An aspartate on a short helix marks this site on the target, an Ig-like domain-containing protein from Laurasiatheria, of which the sequence here may be a single domain. Around it lie a second aspartate, strands bearing lysines and hydrophobic side chains, and their connecting loops. The binder is a nanobody. All structures and changes in binding described here are computed, and none is measured.

Target sequence: AGIRLTRPSLPALCLSRALHAQHGVLPRPSIWAEPGPVIPWGQPVNIVCQGPAESATFRLEKKGTSSYKDEENPGQETQARFTIAKVDEDTAGLYHCRYHTYASWSEPSEDLKLEVTGEDR

Starting nanobody: QVQLVESGGGVVQPGRSLRLSCAASGSIGIVLRVGWYRQAPGKQRELVASILILNDRTNYADSVKGRFTISRDNSKNTMYLQMNSLKPEDTAVYYCYARVLVQRGGGYLSIETYWGQGTQVTVSS

In silico complex, binder last:
């Protein structure tokens, strides 16, 4: 089941917009992996991107390419989960995410280093 | 949908060079690995070269090491195979490929492999 979070009131949303206008950038989201960033070959992982309730879209990106995956957020969730059903060595690397409000994209998250392990030899 | 388009194949004399290009188009997801395979008549398709997006590390078949160079231009979603010192044994259909995380819905991502239609390289006197 999803987690339902309380959304900020109108004054908090107005403050958030004022801070954005003052600085010209949206602050970076959080990123992490579930169950963790080191995953055995062939196992699933969720990459989670957390941003504010006003996020309309979350975007997952991988370092080394301009390609990306978007997850729409019509339900005012603060988290998007990108599930990789079976990791392999090609899925390893540095991931980050962004969120988009009605106006602009956020700064990227910190890098998440996804590592894939094999069986002992 | 994703489309890979090769170009640059042709007929050349031994010892000459060719440069193959592979351009990706469409909404493709997160690219993990790109590269080239080749298939000579009556033979199995074999890896020629690849680039792992993680760190841009390249991998080459022993038969092409020192002669072929794979590269990419991330800004153009294009990769290249520079083929120098071509030999008759390099004659084959060359296929570019990409391994990509694509969305299946609801945030679920799966690894898919996309192939181009192939370009013929013929090395003969």
């Amino acid at each position: 089941a999803g987690i339902r979070l309380t959304r900020p009131s109108l004054p908090a949303l107005c403050l958030s917009r004022a801070l954005h206008a003052q600085h010209g950038v949206l602050p970076r989201p959080s990123i992490w992996a579930e169950p963790g960033p080191v995953i055995p070959w062939g196992q699933p992982v969720n990459i989670v991107c957390q941003g504010p309730a006003e996020s309309a879209t979350f975007r997952l990106e991988k370092k080394g390419t301009s390609s990306y995956k978007d997850e729409e957020n019509p339900g005012q969730e603060t988290q998007a989960r990108f599930t990789i059903a079976k990791v392999d060595e090609d899925t390893a690397g540095l991931y980050h995410c962004r969120y988009h409000t009605y106006a602009s994209w956020s700064e990227p998250s910190e890098d998440l280093k996804l590592e894939v392990t094999g069986e002992d030899r | 949908q994703v489309q890979l388009v090769e170009s640059g194949g042709g007929v050349v004399q031994p010892g000459r060079s060719l440069r193959l290009s592979c351009a990706a188009s469409g909404s493709i997801g997160i690219v993990l690995r790109v590269g080239w395979y080749r298939q000579a008549p009556g033979k199995q398709r074999e890896l020629v070269a690849s680039i792992l997006i993680l760190n841009d590390r390249t991998n080459y078949a022993d038969s092409v090491k020192g002669r072929f160079t794979i590269s990419r231009d991330n800004s153009k979603n294009t990769m290249y195979l520079q083929m120098n010192s071509l030999k008759p044994e390099d004659t084959a259909v060359y296929y570019c490929y990409a391994r990509v995380l694509v969305q299946r819905g609801g945030g679920y991502l799966s690894i898919e492999t996309y192939w181009g239609q192939g370009t013929q390289v013929t090395v003969s006197s």

Numbering runs sequentially along each chain and follows no antibody scheme. In the starting model, CDR1 reaches from the target's Leu60 and Lys69 across to the helical aspartate, Asp90. CDR2 meets the target's Gly64 loop, and CDR3 runs alongside its Thr83 strand. Each variant is built on, and compared with, the best design so far, called the template.

## Position 99 to serine

Swapping CDR3 arginine 99 to serine is expected to reduce affinity sharply. The arginine forms salt bridges with the target's Asp88 and Asp90, whereas the variant cannot be placed on the target with confidence. Serine is short and uncharged, so it probably leaves these carboxylates without a partner.

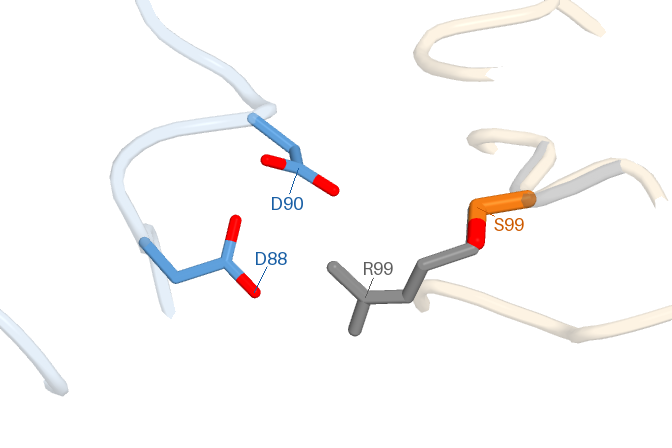
Arginine 99 to serine, laid onto the template's pose beside target Asp88 and Asp90, with the old side chain gray, the new one orange and target residues blue. Only one of the repeated predictions is pictured each time, with dashes for its possible hydrogen bonds; some don't hold up in repeat predictions, and the text doesn't count them.

## Position 54 to alanine

Changing leucine 54 to alanine in CDR2 is predicted to be beneficial. Leucine rests against the target's Ala92 and Gly93, while alanine only grazes Lys62, Lys63, Gly64 and Ala92. Lighter contact does not by itself explain a gain, though a bulky side chain may fit awkwardly here. This variant becomes the template.

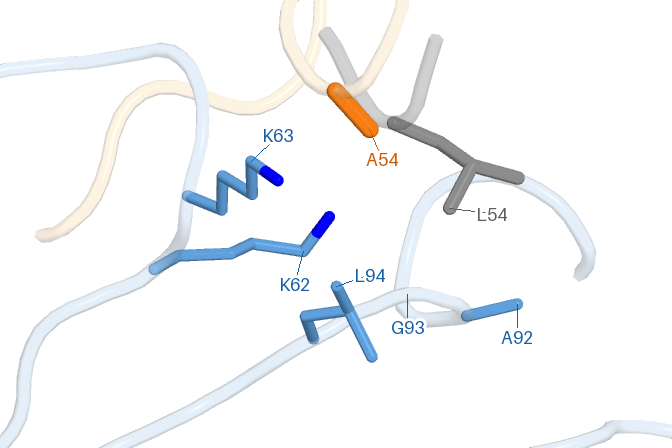
Leucine 54 to alanine, with target Lys62, Lys63, Ala92 and Gly93.

## Position 108 to arginine

In CDR3, tyrosine 108 to arginine is predicted to be neutral. The ring lies against the target's Thr83, which arginine hardly reaches, suggesting that this packing contributes little. The template keeps its tyrosine.

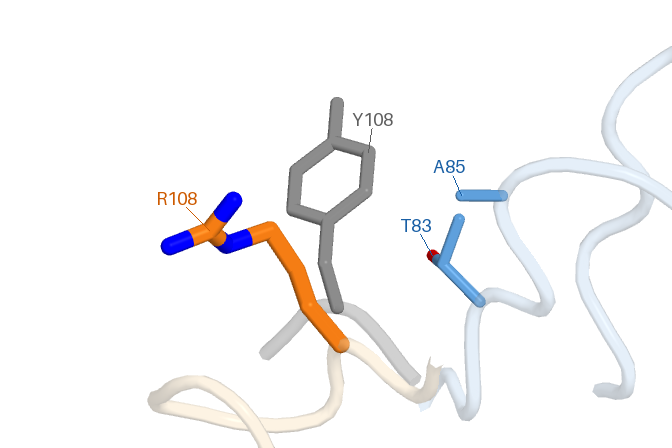
Tyrosine 108 to arginine, near target Thr83 and Ala85.

## Positions 33 and 109

Arginine 33 to asparagine in CDR1, together with leucine 109 to tyrosine in CDR3, is predicted to be strongly deleterious. In the template, Arg33 makes a salt bridge with the target's Asp90. The binder's Leu109 sits against target Lys69, Thr83 and Ile84, and its backbone hydrogen-bonds to those of Thr83 and Ala85. No reliable complex emerges for the variant. Lost charge, added bulk or both could be responsible, and neither swap is kept.

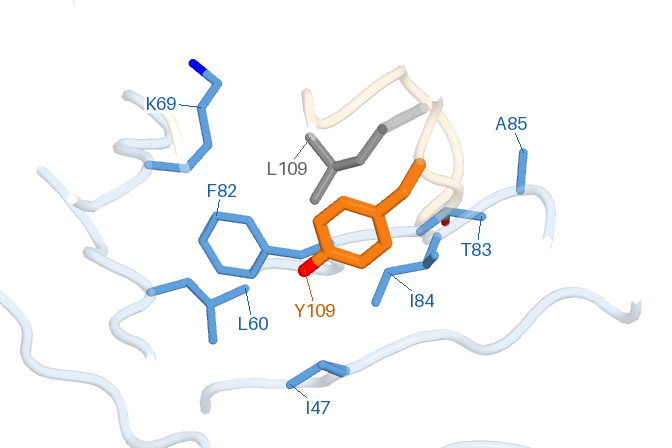
Leucine 109 to tyrosine, laid onto the template's pose among target Lys69, Phe82, Thr83, Ile84 and Ala85.

## Position 32 to tyrosine

With CDR1 leucine 32 changed to tyrosine, predicted affinity falls steeply. Leucine nestles among the target's Lys62, Asp90 and Thr91, whose side chains offer carbon surfaces despite their polar groups. The variant's placement is uncertain, plausibly because a long, rigid ring cannot fit that space. Leucine stays.

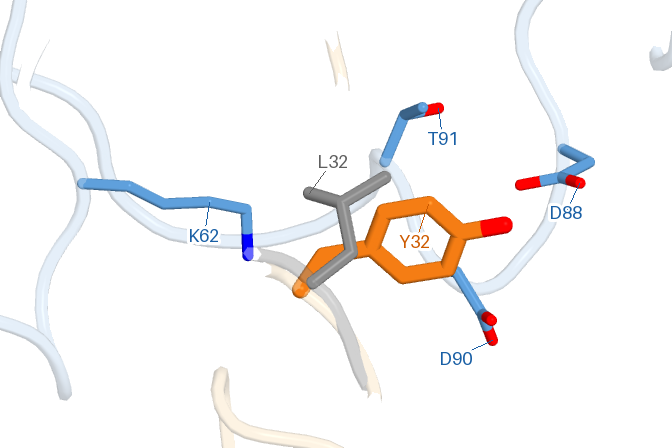
Leucine 32 to tyrosine, overlaid on the template's pose with target Lys62, Asp90 and Thr91.

## Positions 54 and 108

Combining alanine 54 to serine with tyrosine 108 to lysine is expected to enhance affinity. Serine, much like alanine, just brushes the target's Lys62, Lys63 and Ala92. Lysine takes over the tyrosine's packing against target Thr83, while the binder's Leu109 loses its own packing there.

These small shifts offer no clear explanation, and neither swap can be credited alone. Serine does fit the idea that a small residue suits position 54. Both swaps enter the template.

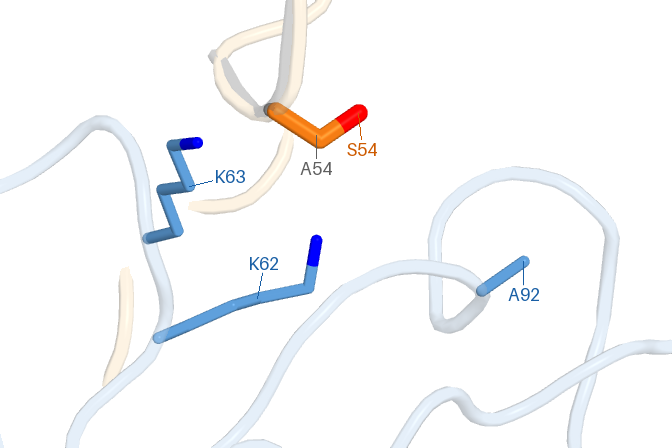
Alanine 54 to serine, with target Lys62, Lys63 and Ala92.

## Position 30 to leucine

The CDR1 swap of isoleucine 30 to leucine is expected to reduce affinity. Isoleucine contacts the target's Leu60, Lys62, Tyr68 and Lys69. Leucine retains Leu60 and Tyr68 and picks up Glu61, but loses the lysines. The two side chains are isomers, so shape is the likely cause: branching near the backbone seems to fit the lysines' hydrocarbon stems better. The template is unchanged.

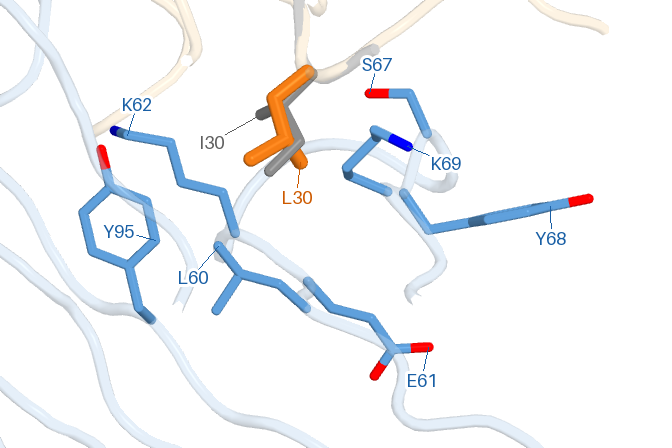
Isoleucine 30 to leucine, among target Leu60, Glu61, Lys62, Tyr68 and Lys69.

## Position 103 to arginine

Changing CDR3 glutamine 103 to arginine leaves predicted affinity about the same. Glutamine lies against the target's Lys69 and hydrogen-bonds to it. Arginine keeps the packing, bonds to the backbone of target Asp70 and forms a salt bridge with Glu71, but brings its positive charge close to Lys69. Elsewhere, the binder's Ile28 gains a backbone hydrogen bond to that lysine, and its Leu109 regains packing with target Thr83. Repulsion may cancel these gains, and glutamine is retained.

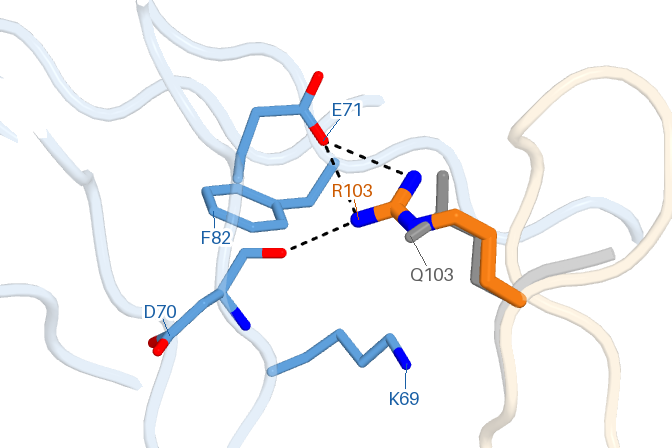
Glutamine 103 to arginine, with target Lys69, Asp70 and Glu71.

## Position 99 to asparagine

Arginine 99 to asparagine is predicted to be severely deleterious. The salt bridges to target Asp88 and Asp90 disappear, and the nanobody is modelled in a different pose, with asparagine hydrogen-bonding to the target's Tyr102 and the backbone of its Pro74. Since serine also fares badly, polarity alone seems no substitute for arginine's reach and charge. The swap is dropped.

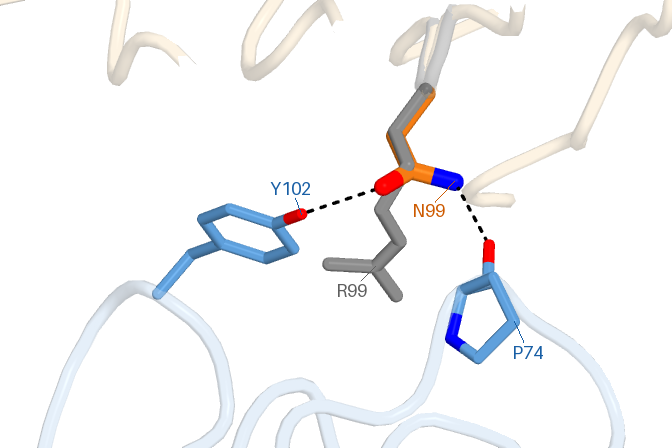
Arginine 99 to asparagine, with the old binder laid onto the new pose near target Pro74 and Tyr102.

## Positions 33 and 101

Pairing arginine 33 to tyrosine with CDR3 leucine 101 to asparagine is expected to reduce affinity greatly. The swaps remove the charge that Arg33 offers the target's Asp90 and the hydrophobic side chain that Leu101 sets against the target's Ile84. The variant has no dependable docked structure and is not kept. Both variants lacking Arg33 fare poorly, but each carries a second swap, so its role remains an inference.

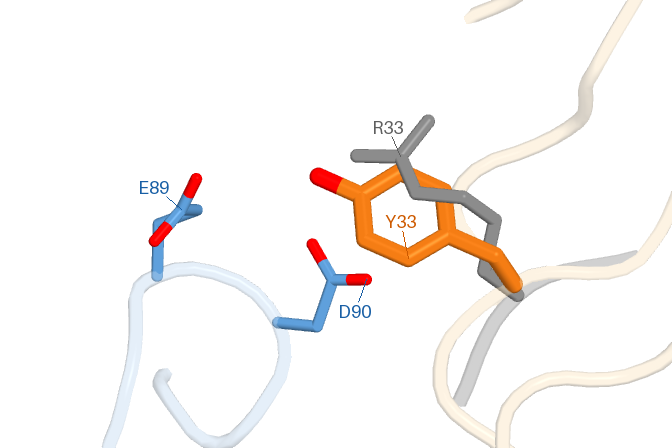
Arginine 33 to tyrosine, laid onto the template's pose beside target Glu89 and Asp90.

## Position 110 to tyrosine

Serine 110 to tyrosine, in CDR3, is expected to enhance affinity. Serine scarcely meets the target's Ala85, whereas tyrosine settles against it. Its binder neighbours gain packing too, Lys108 with target Ala85 and Leu109 with target Thr83. The ring probably covers the alanine's methyl group and helps seat this stretch of CDR3. Tyr110 joins the template.

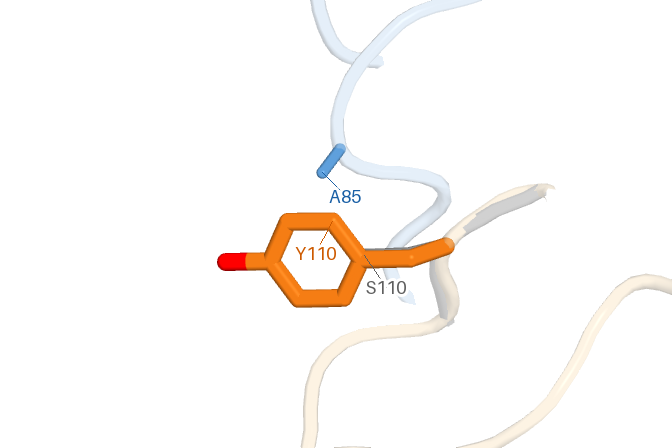
Serine 110 to tyrosine, beside target Ala85.

## Position 109 to tyrosine

On its own, leucine 109 to tyrosine is predicted to be deleterious. Backbone pairing with the target's Thr83 and Ala85 survives, but the side chain trades target Ile84 for Phe82 and adds a hydrogen bond to Glu71. The binder's Gln103 also switches its hydrogen bond from target Lys69 to Glu71.

The new contacts apparently do not repay the loss of packing against Ile84, and leucine stays. This setback is milder than when the swap accompanies arginine 33 to asparagine, which again points to Arg33, although the templates differ.

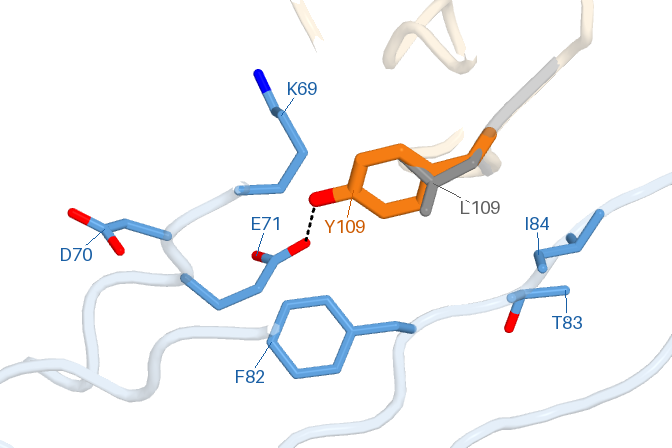
Leucine 109 to tyrosine, with target Lys69, Glu71, Phe82, Thr83 and Ile84.

## Position 111 to valine

Shortening CDR3 isoleucine 111 to valine is predicted to be neutral. Isoleucine leans on the target's Thr91, while valine only skims Asp88 and Thr91. The extra carbon seems to matter little, and the template remains as it is.

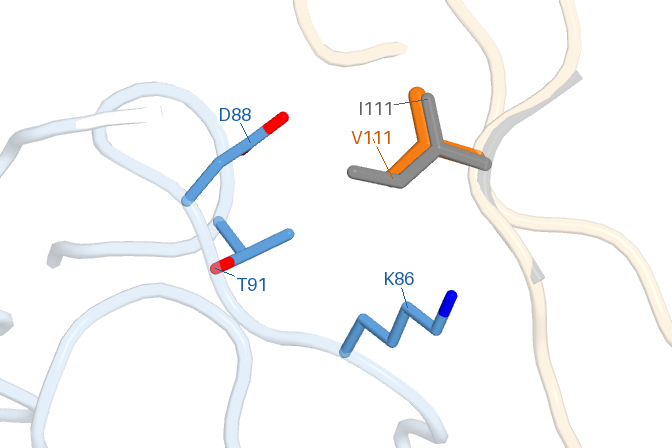
Isoleucine 111 to valine, near target Lys86, Asp88 and Thr91.

## Position 32 to proline

For leucine 32 to proline, a large reduction in affinity is expected. Proline still touches the target's Lys62 and Asp90 but loses Thr91, and the binder's Leu52 no longer rests against target Asp90. Proline is shorter and constrains the backbone, either of which may disturb CDR1. Taken with the tyrosine result, this suggests a space closely matched to leucine, which is retained.

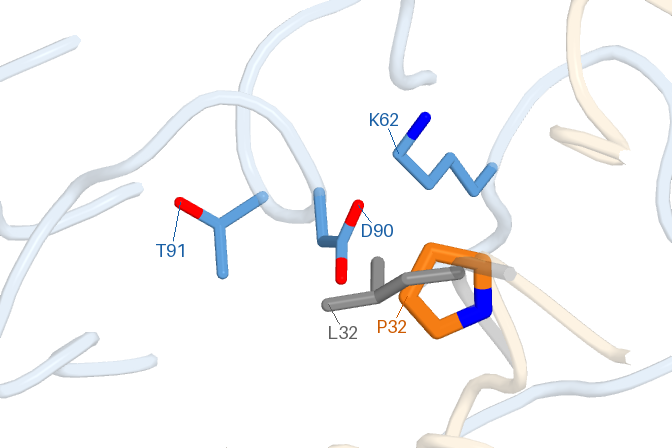
Leucine 32 to proline, with target Lys62, Asp90 and Thr91.

## Positions 30 and 101

Isoleucine 30 to tyrosine, made with leucine 101 to threonine, is predicted to be highly deleterious. In the template, Ile30 fits among the target's Leu60, Lys62, Tyr68 and Lys69, and Leu101 covers the target's Ile84. The variant cannot be positioned reliably. Crowding at position 30 and lost hydrophobic contact at 101 are both plausible, but cannot be separated. Neither swap is carried forward.

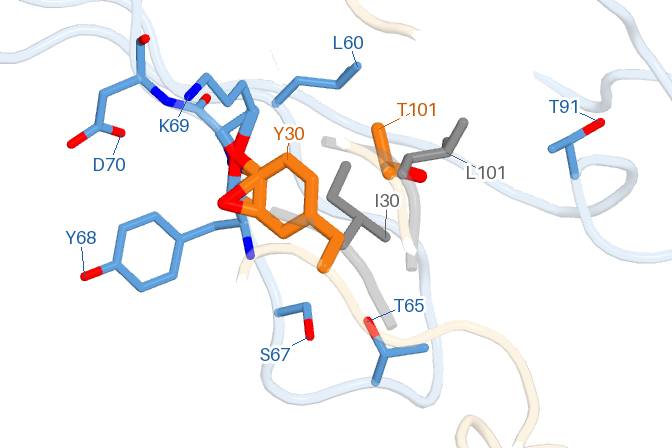
Isoleucine 30 to tyrosine and leucine 101 to threonine, with target Leu60, Tyr68, Lys69 and Thr91.

## The resulting design

The best design overall carries leucine 54 to serine, tyrosine 108 to lysine and serine 110 to tyrosine. Its interface is modelled with confidence, and it is predicted to bind far better than the starting nanobody.

Final sequence: QVQLVESGGGVVQPGRSLRLSCAASGSIGIVLRVGWYRQAPGKQRELVASILISNDRTNYADSVKGRFTISRDNSKNTMYLQMNSLKPEDTAVYYCYARVLVQRGGGKLYIETYWGQGTQVTVSS

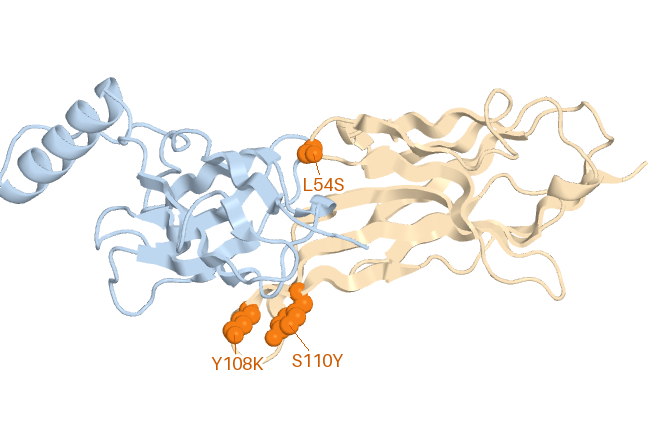
The whole final complex, with the target pale blue, the binder pale orange and side chains that differ from the start as orange spheres.

## What this target wants

The predictions favor long, positively charged side chains facing the target's Asp88 and Asp90. The evidence is direct for the binder's Arg99 and suggestive for its Arg33. They also favor closely fitting aliphatic residues: isoleucine at binder position 30 and leucine at 32 and 109, the last on a stretch whose backbone pairs with the target's Thr83 and Ala85. Leucine at 101 may belong in this group, but it is never changed alone.

The predicted gains lie around this core, with a small residue at binder position 54 and tyrosine at 110 over the target's Ala85. Binder positions 103, 108 and 111 tolerate the swaps tried. The predictions argue against short neutral residues at 99, tyrosine or proline at 32, tyrosine at 109, and even a shifted branch at 30. An extra hydrogen bond or salt bridge is no assurance of better predicted binding when it displaces hydrophobic packing or brings like charges together.